User: The target is a DUF3189 family protein from Alkaliphilus: MKYIYVFKKNDYAALLAAYIHLKMDYKHIKTKAIEPMKLFFMGIDHKLNEVYIIKSSCKIKILINILNGLATIFNHSIIIINLSKYDSFFYRINKKELNRSINKRMLEWRL

The starting antibody Fv, with heavy (HC) and light (LC) chains each numbered sequentially: VH: QVQLQESGPGLVKPSQTLSLTCTVSGGSISDSKYGWSWIRQPPGKGLEWIGVILYSGSTGYSPSLKSRVSISWDTSKNQFSLKLSSVTPADTAVYYCARLDEEDEAVYFAYWGQGTMVTVSS VL: QSALTQPPSVSGTPGQSVTISCAGANNLLRDDDDVSWYQQLPGTAPKLMIYKVSTRPSGIPDRFSGSKSGNTASLTISGLQAEDEADYYCASVIDVPTIVFGTGTKLTVL

Structure prediction before any mutation:
Amino acid sequence: MKYIYVFKKNDYAALLAAYIHLKMDYKHIKTKAIEPMKLFFMGIDHKLNEVYIIKSSCKIKILINILNGLATIFNHSIIIINLSKYDSFFYRINKKELNRSINKRMLEWRL
Amino acid sequence: QVQLQESGPGLVKPSQTLSLTCTVSGGSISDSKYGWSWIRQPPGKGLEWIGVILYSGSTGYSPSLKSRVSISWDTSKNQFSLKLSSVTPADTAVYYCARLDEEDEAVYFAYWGQGTMVTVSS
Amino acid sequence: QSALTQPPSVSGTPGQSVTISCAGANNLLRDDDDVSWYQQLPGTAPKLMIYKVSTRPSGIPDRFSGSKSGNTASLTISGLQAEDEADYYCASVIDVPTIVFGTGTKLTVL
Repeated sequence: MKYIYVFKKNDYAALLAAYIHLKMDYKHIKTKAIEPMKLFFMGIDHKLNEVYIIKSSCKIKILINILNGLATIFNHSIIIINLSKYDSFFYRINKKELNRSINKRMLEWRL
Repeated sequence: QVQLQESGPGLVKPSQTLSLTCTVSGGSISDSKYGWSWIRQPPGKGLEWIGVILYSGSTGYSPSLKSRVSISWDTSKNQFSLKLSSVTPADTAVYYCARLDEEDEAVYFAYWGQGTMVTVSS
Repeated sequence: QSALTQPPSVSGTPGQSVTISCAGANNLLRDDDDVSWYQQLPGTAPKLMIYKVSTRPSGIPDRFSGSKSGNTASLTISGLQAEDEADYYCASVIDVPTIVFGTGTKLTVL
């Protein structure tokens, strides 16, 4: 299974979500500019799922449609996780609330 | 209706700390939908954003003021406050408090106080 | 100096349309960046006129409209009236957490 985390503005949120999914240490994530429209491999989880992130330069729904279309053409099983909720100005300022919210969603998703 | 009212001294001496309070009525400052900002306007000049405090207590500040500014709140009094240290006559301005709203990732200042004039002079 | 530049003044006669521009320094206003507009009557606090580039809050006349093309946002006032004489400011998020106001435009109704 391929998990693909999609986002537009909050690079830190995307890295954090991937790190939590992969059970990596996220205490000191250093945010670097992520090149848009490129699929970045982040690792493999304990259930042997692949984890990716991709930054959108277009509307998120368009990117999701492109990814689903590609998965169908190449017969891949994908799960798309939309992180656009965290593109808000409030979440981009408040890292503590962001961390709490993403951890809560990961628990709810059993990831 | 939400209303905001600035209060504090109108005259501050150079090198002192400017301290203002905004009292909010008709809504709660701990509402997770909103931020609470300070904005100033020197006489005859434009608007300058100072900073924001969110419902969580997290703050963001203008880079030009960050070393001298602190915004805090008191949820029991439904108030938020500005402290600007080491003031000079260049800090003379009308100071506004405002509610920061967010809709579809867009932020905007929906409600403003009437403003309070602060003069920095010997 | 502000990252959002506006003309210092614009003027028009009653019934005309006027447009106030707001341009990002160094192309800082991207296609997905939002802009809000504020009217400040003399001696009063600013009042929100437009947010999300083109959305009017309840109670704002439809003769106020906003648009954005590339690095430039515009406020258009059609059917100009004497009470529209004021200062106008745009605002946008330039870099989180930084919110910036434009340099301001004095509108004179002749």

Model: All structures and binding outcomes here are computed predictions, not experimental measurements.

User: HC Glu105 forms a salt bridge with target Lys9 but lies against target Asp87. Does HC Glu105 to His cost us any binding?

Model: No, it gains predicted binding and is kept. His105 hydrogen-bonds to the target's Ser84 backbone and touches its Lys85 and Ser88, while LC Asp33 takes over the Lys9 salt bridge. Removing a negative charge beside Asp87 probably helps.

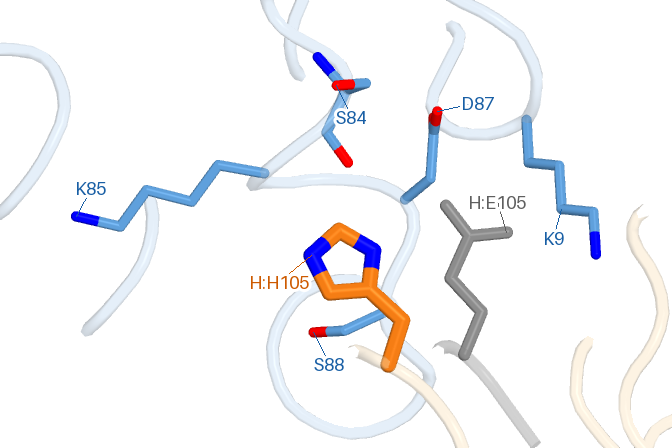
HC Glu105 (gray) to His (orange), with target Lys9, Ser84, Lys85, Asp87 and Ser88 in blue. Only one of the repeated predictions is pictured each time, with dashes for its possible hydrogen bonds; the text counts only contacts that most of the models share.

User: HC Ser58 rests against target Asn94. Should I expect HC Ser58 to Ala to leave binding intact, or change it?

Model: Expect a change for the better, so it carries forward. Alanine still touches Asn94, suggesting that this contact needs no hydroxyl.

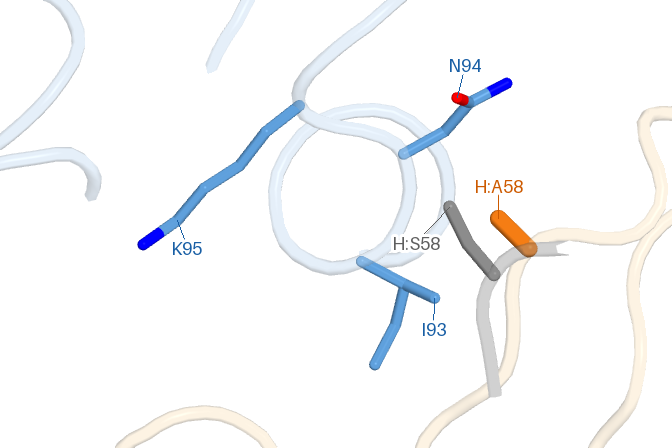
HC Ser58 to Ala, with target Ile93, Asn94 and Lys95.

User: LC Val93 contacts target Phe89. Is the interaction likely to be reinforced by LC Val93 to Leu?

Model: No, it is predicted to be undermined, so valine stays. Leucine still meets Phe89, but neighboring contacts shift and LC Asp32 loses its salt bridge to target Lys8. The extra bulk may disturb the fit.

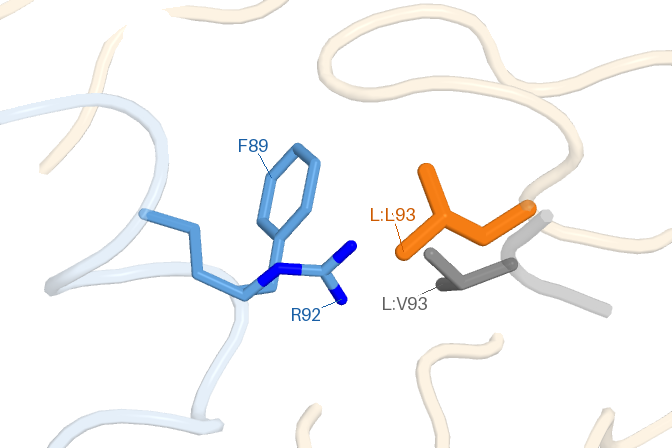
LC Val93 to Leu, with target Phe89 and Arg92.

User: HC Leu54 lies against target Phe90 and Ile93. Does HC Leu54 to Tyr do anything to binding at all?

Model: Yes, it strengthens predicted binding and joins the running best. Tyrosine keeps both contacts and adds target Phe89 and Asn94. Its broad ring probably covers this largely hydrophobic patch more fully.

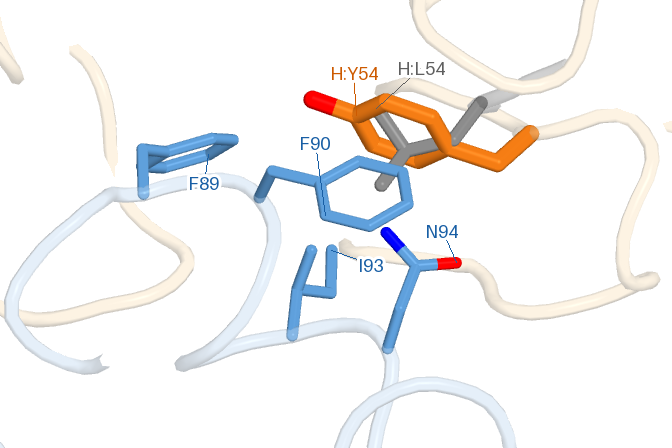
HC Leu54 to Tyr, with target Phe89, Phe90, Ile93 and Asn94.

User: With tyrosine spanning that patch, assess whether the HC Tyr54 to Lys variant is likely to gain or lose affinity.

Model: It is predicted to lose a great deal, so tyrosine stays. Lysine reaches only target Phe90, and HC Glu102 loses its hydrogen bond to that residue's backbone. A flexible, charged side chain seems a poor cover for this nonpolar surface.

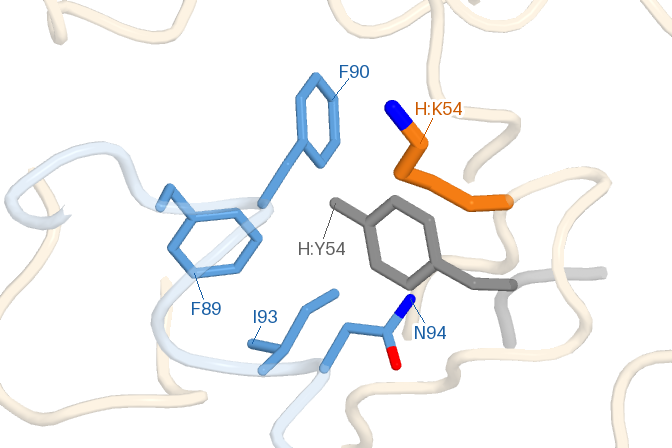
HC Tyr54 to Lys, with target Phe89, Phe90, Ile93 and Asn94.

User: HC Ser56 hydrogen-bonds to target Asn94. Were the binder to carry HC Ser56 to Gln, how would it fare relative to the running best?

Model: Worse, by prediction, so it is dropped. Glutamine loses the hydrogen bond and only grazes target Asn94 and Lys96. It is probably too long to place its polar group where serine does.

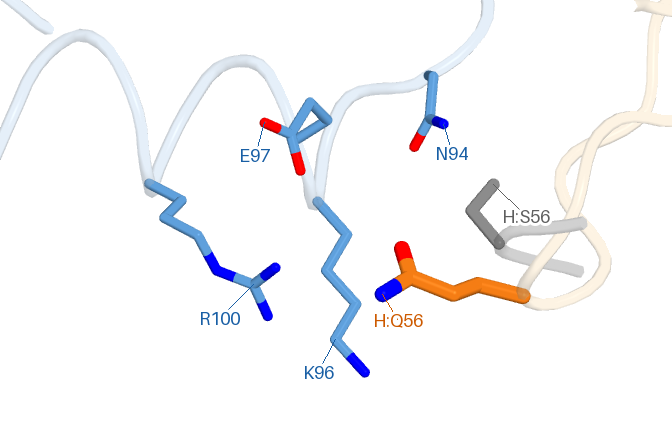
HC Ser56 to Gln, with target Asn94, Lys96, Glu97 and Arg100.

User: HC Leu100 touches target Phe89. Does HC Leu100 to Gln cost us anything?

Model: No cost; predicted binding holds, though without a gain leucine stays. Glutamine only brushes Phe89, but HC Trp49 and Val52 come into contact with that ring, perhaps compensating.

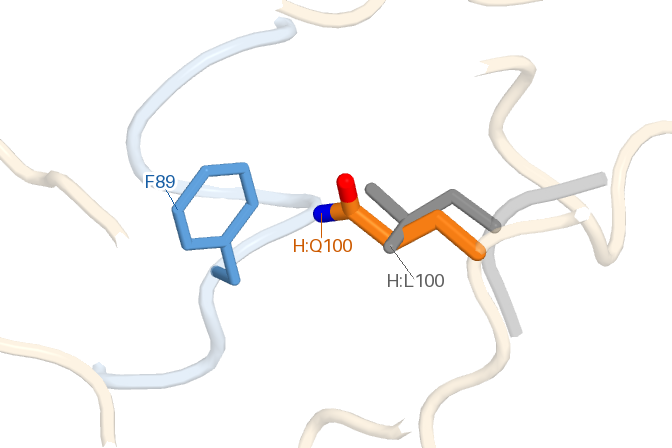
HC Leu100 to Gln, with target Phe89.

User: HC Ser56 still has its hydrogen bond to target Asn94. Should I expect HC Ser56 to Ala to leave binding intact, or change it?

Model: Expect a change for the worse, so serine remains. Alanine makes no lasting target contact, and HC Tyr54 also loses touch with Asn94. The missing hydrogen bond is the likely cause.

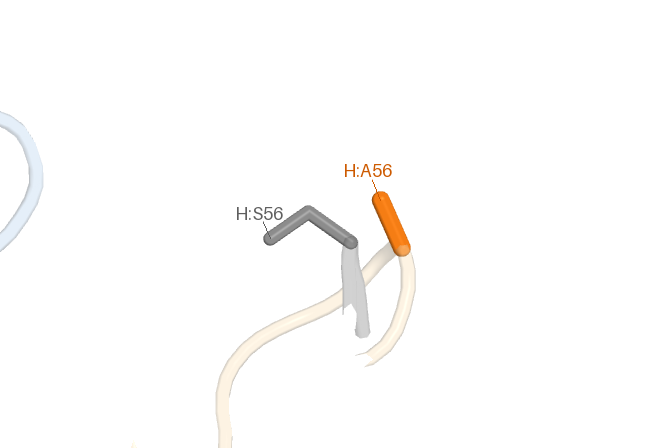
HC Ser56 to Ala, with the old binder overlaid on the new pose and no target residue near enough to draw.

User: LC Ile94 has no consistent contact with the target. Is the interaction likely to be reinforced by LC Ile94 to Asp?

Model: Yes, it is predicted to be reinforced, and this variant becomes the running best. The backbone of LC Asp94 hydrogen-bonds to target Arg92. HC Trp49 and Val52 gain contact with target Phe89, and HC Tyr55 with target Phe90, while LC Val96 loses its contacts. The loop may settle differently, but the contacts show no direct role for the new side chain.

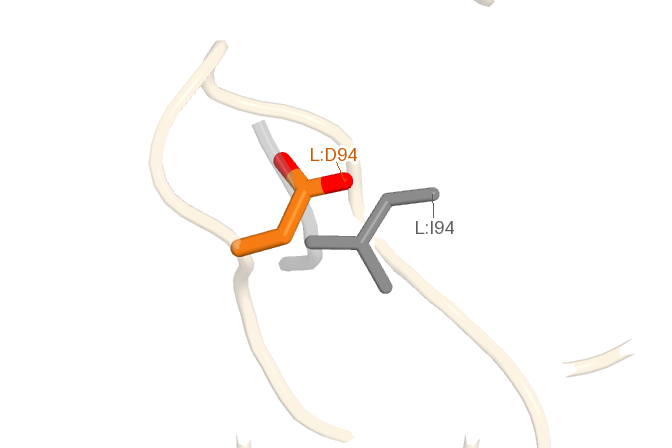
LC Ile94 to Asp, with no target residue near enough to draw.

User: HC His105 sits against target Lys85 and Ser88. Does HC His105 to Lys do anything to binding at all?

Model: Not really, it is predicted to be neutral, and histidine stays. Lysine hydrogen-bonds to the target's Ser84 backbone and touches its Asp87 and Ser88, while LC Asp31 gains a salt bridge to target Lys8. The contacts don't explain why this brings no gain.

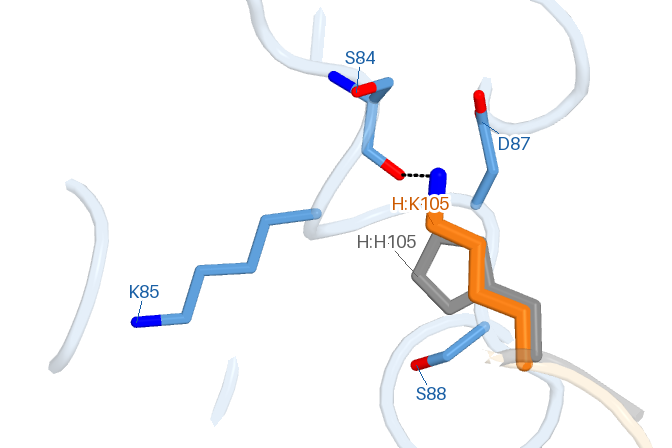
HC His105 to Lys, with target Ser84, Lys85, Asp87 and Ser88.

User: HC Ala58 touches target Asn94. Assess whether the HC Ala58 to Phe variant is likely to gain or lose affinity.

Model: It is expected to lose affinity, so alanine stays. Phenylalanine reaches target Ile93 as well as Asn94, but HC Tyr54 loses contact with target Phe89 and Ile93. The new ring probably crowds a more useful neighbor.

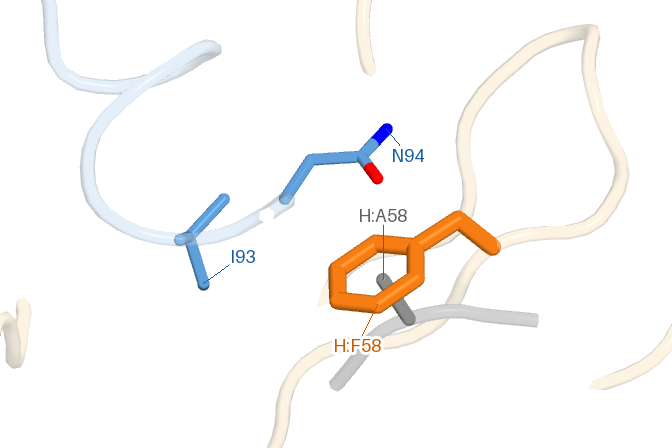
HC Ala58 to Phe, with target Ile93 and Asn94.

User: LC Asp32 lies against target Lys8 in a salt bridge. Were the binder to carry LC Asp32 to Glu, how would it fare?

Model: It is predicted to be on par with the running best, which keeps aspartate. Glutamate preserves the salt bridge and touches target Lys59, suggesting that either acid can reach.

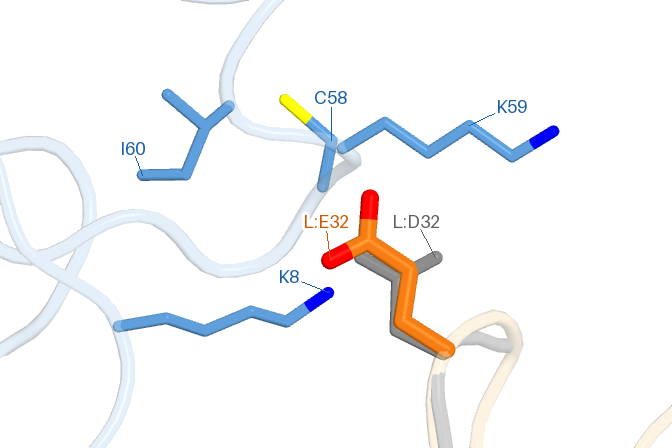
LC Asp32 to Glu, with target Lys8, Cys58, Lys59 and Ile60.

User: HC His105 still contacts target Lys85 and Ser88. Does HC His105 to Arg cost us any binding?

Model: No cost; computed binding holds, and histidine is retained. Arginine hydrogen-bonds to the target's Ser84 backbone and lies along its Ser84, Asp87 and Ser88. Shedding the original negative charge appears to matter more than adding a positive one.

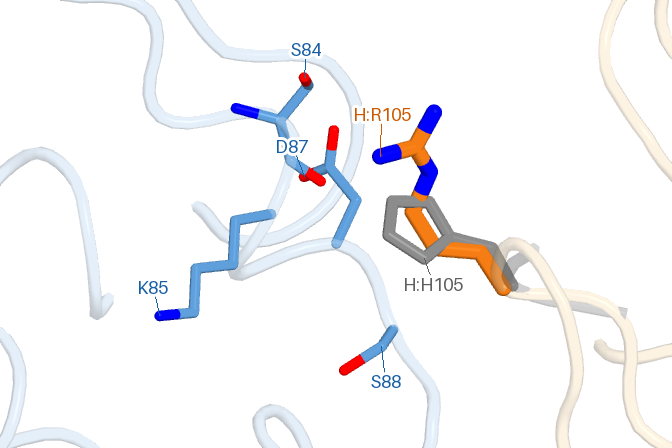
HC His105 to Arg, with target Ser84, Lys85, Asp87 and Ser88.

User: Given serine's hydrogen bond to target Asn94, should I expect HC Ser56 to Asp to leave binding intact, or change it?

Model: Expect it to stay intact, with serine remaining in the running best. Aspartate keeps the hydrogen bond, although it sits near the likewise negative target Glu97. A short side chain that bonds to Asn94 seems to be what counts.

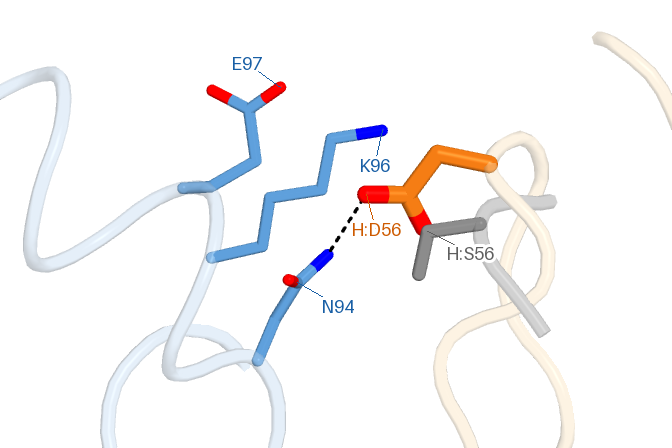
HC Ser56 to Asp, with target Asn94, Lys96 and Glu97.

User: Which design is best overall?

Model: The one combining HC Glu105 to His, HC Ser58 to Ala, HC Leu54 to Tyr and LC Ile94 to Asp. It is predicted to bind far better than the start, with a confidently modelled interface.

Its sequence: VH: QVQLQESGPGLVKPSQTLSLTCTVSGGSISDSKYGWSWIRQPPGKGLEWIGVIYYSGATGYSPSLKSRVSISWDTSKNQFSLKLSSVTPADTAVYYCARLDEEDHAVYFAYWGQGTMVTVSS VL: QSALTQPPSVSGTPGQSVTISCAGANNLLRDDDDVSWYQQLPGTAPKLMIYKVSTRPSGIPDRFSGSKSGNTASLTISGLQAEDEADYYCASVDDVPTIVFGTGTKLTVL

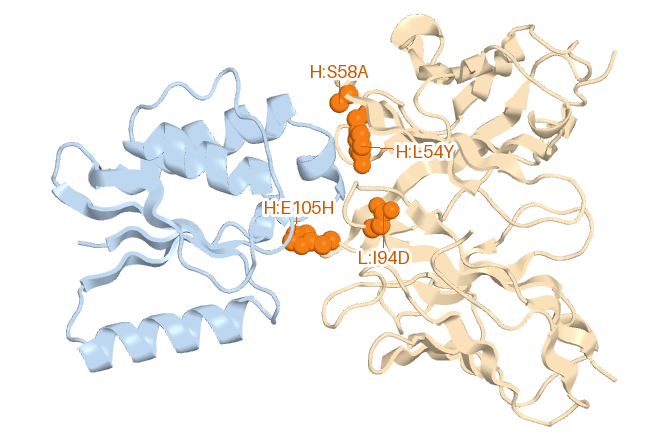
The final complex, with the target pale blue, the binder pale orange and the replaced side chains as orange spheres.

User: What does this target want from a binder?

Model: The predictions favor hydrophobic cover for target Phe89, Phe90 and Ile93. Tyrosine at HC 54 spans all three, while HC Trp49, Val52 and Val107 and LC Val93, Pro97 and Ile99 surround Phe89. HC 100 tolerates leucine or glutamine.

Around that core, they favor a short hydrogen-bonding residue at HC 56, alanine at HC 58, aspartate at LC 94, and histidine, lysine or arginine at HC 105. Acids at LC 32 and 33 pair with target Lys8 and Lys9, and HC Glu102 hydrogen-bonds to the target's backbone.

They argue against lysine at HC 54 above all, and also against glutamate at HC 105, extra bulk at HC 58 or LC 93, and losing the hydrogen bond from HC 56 to target Asn94.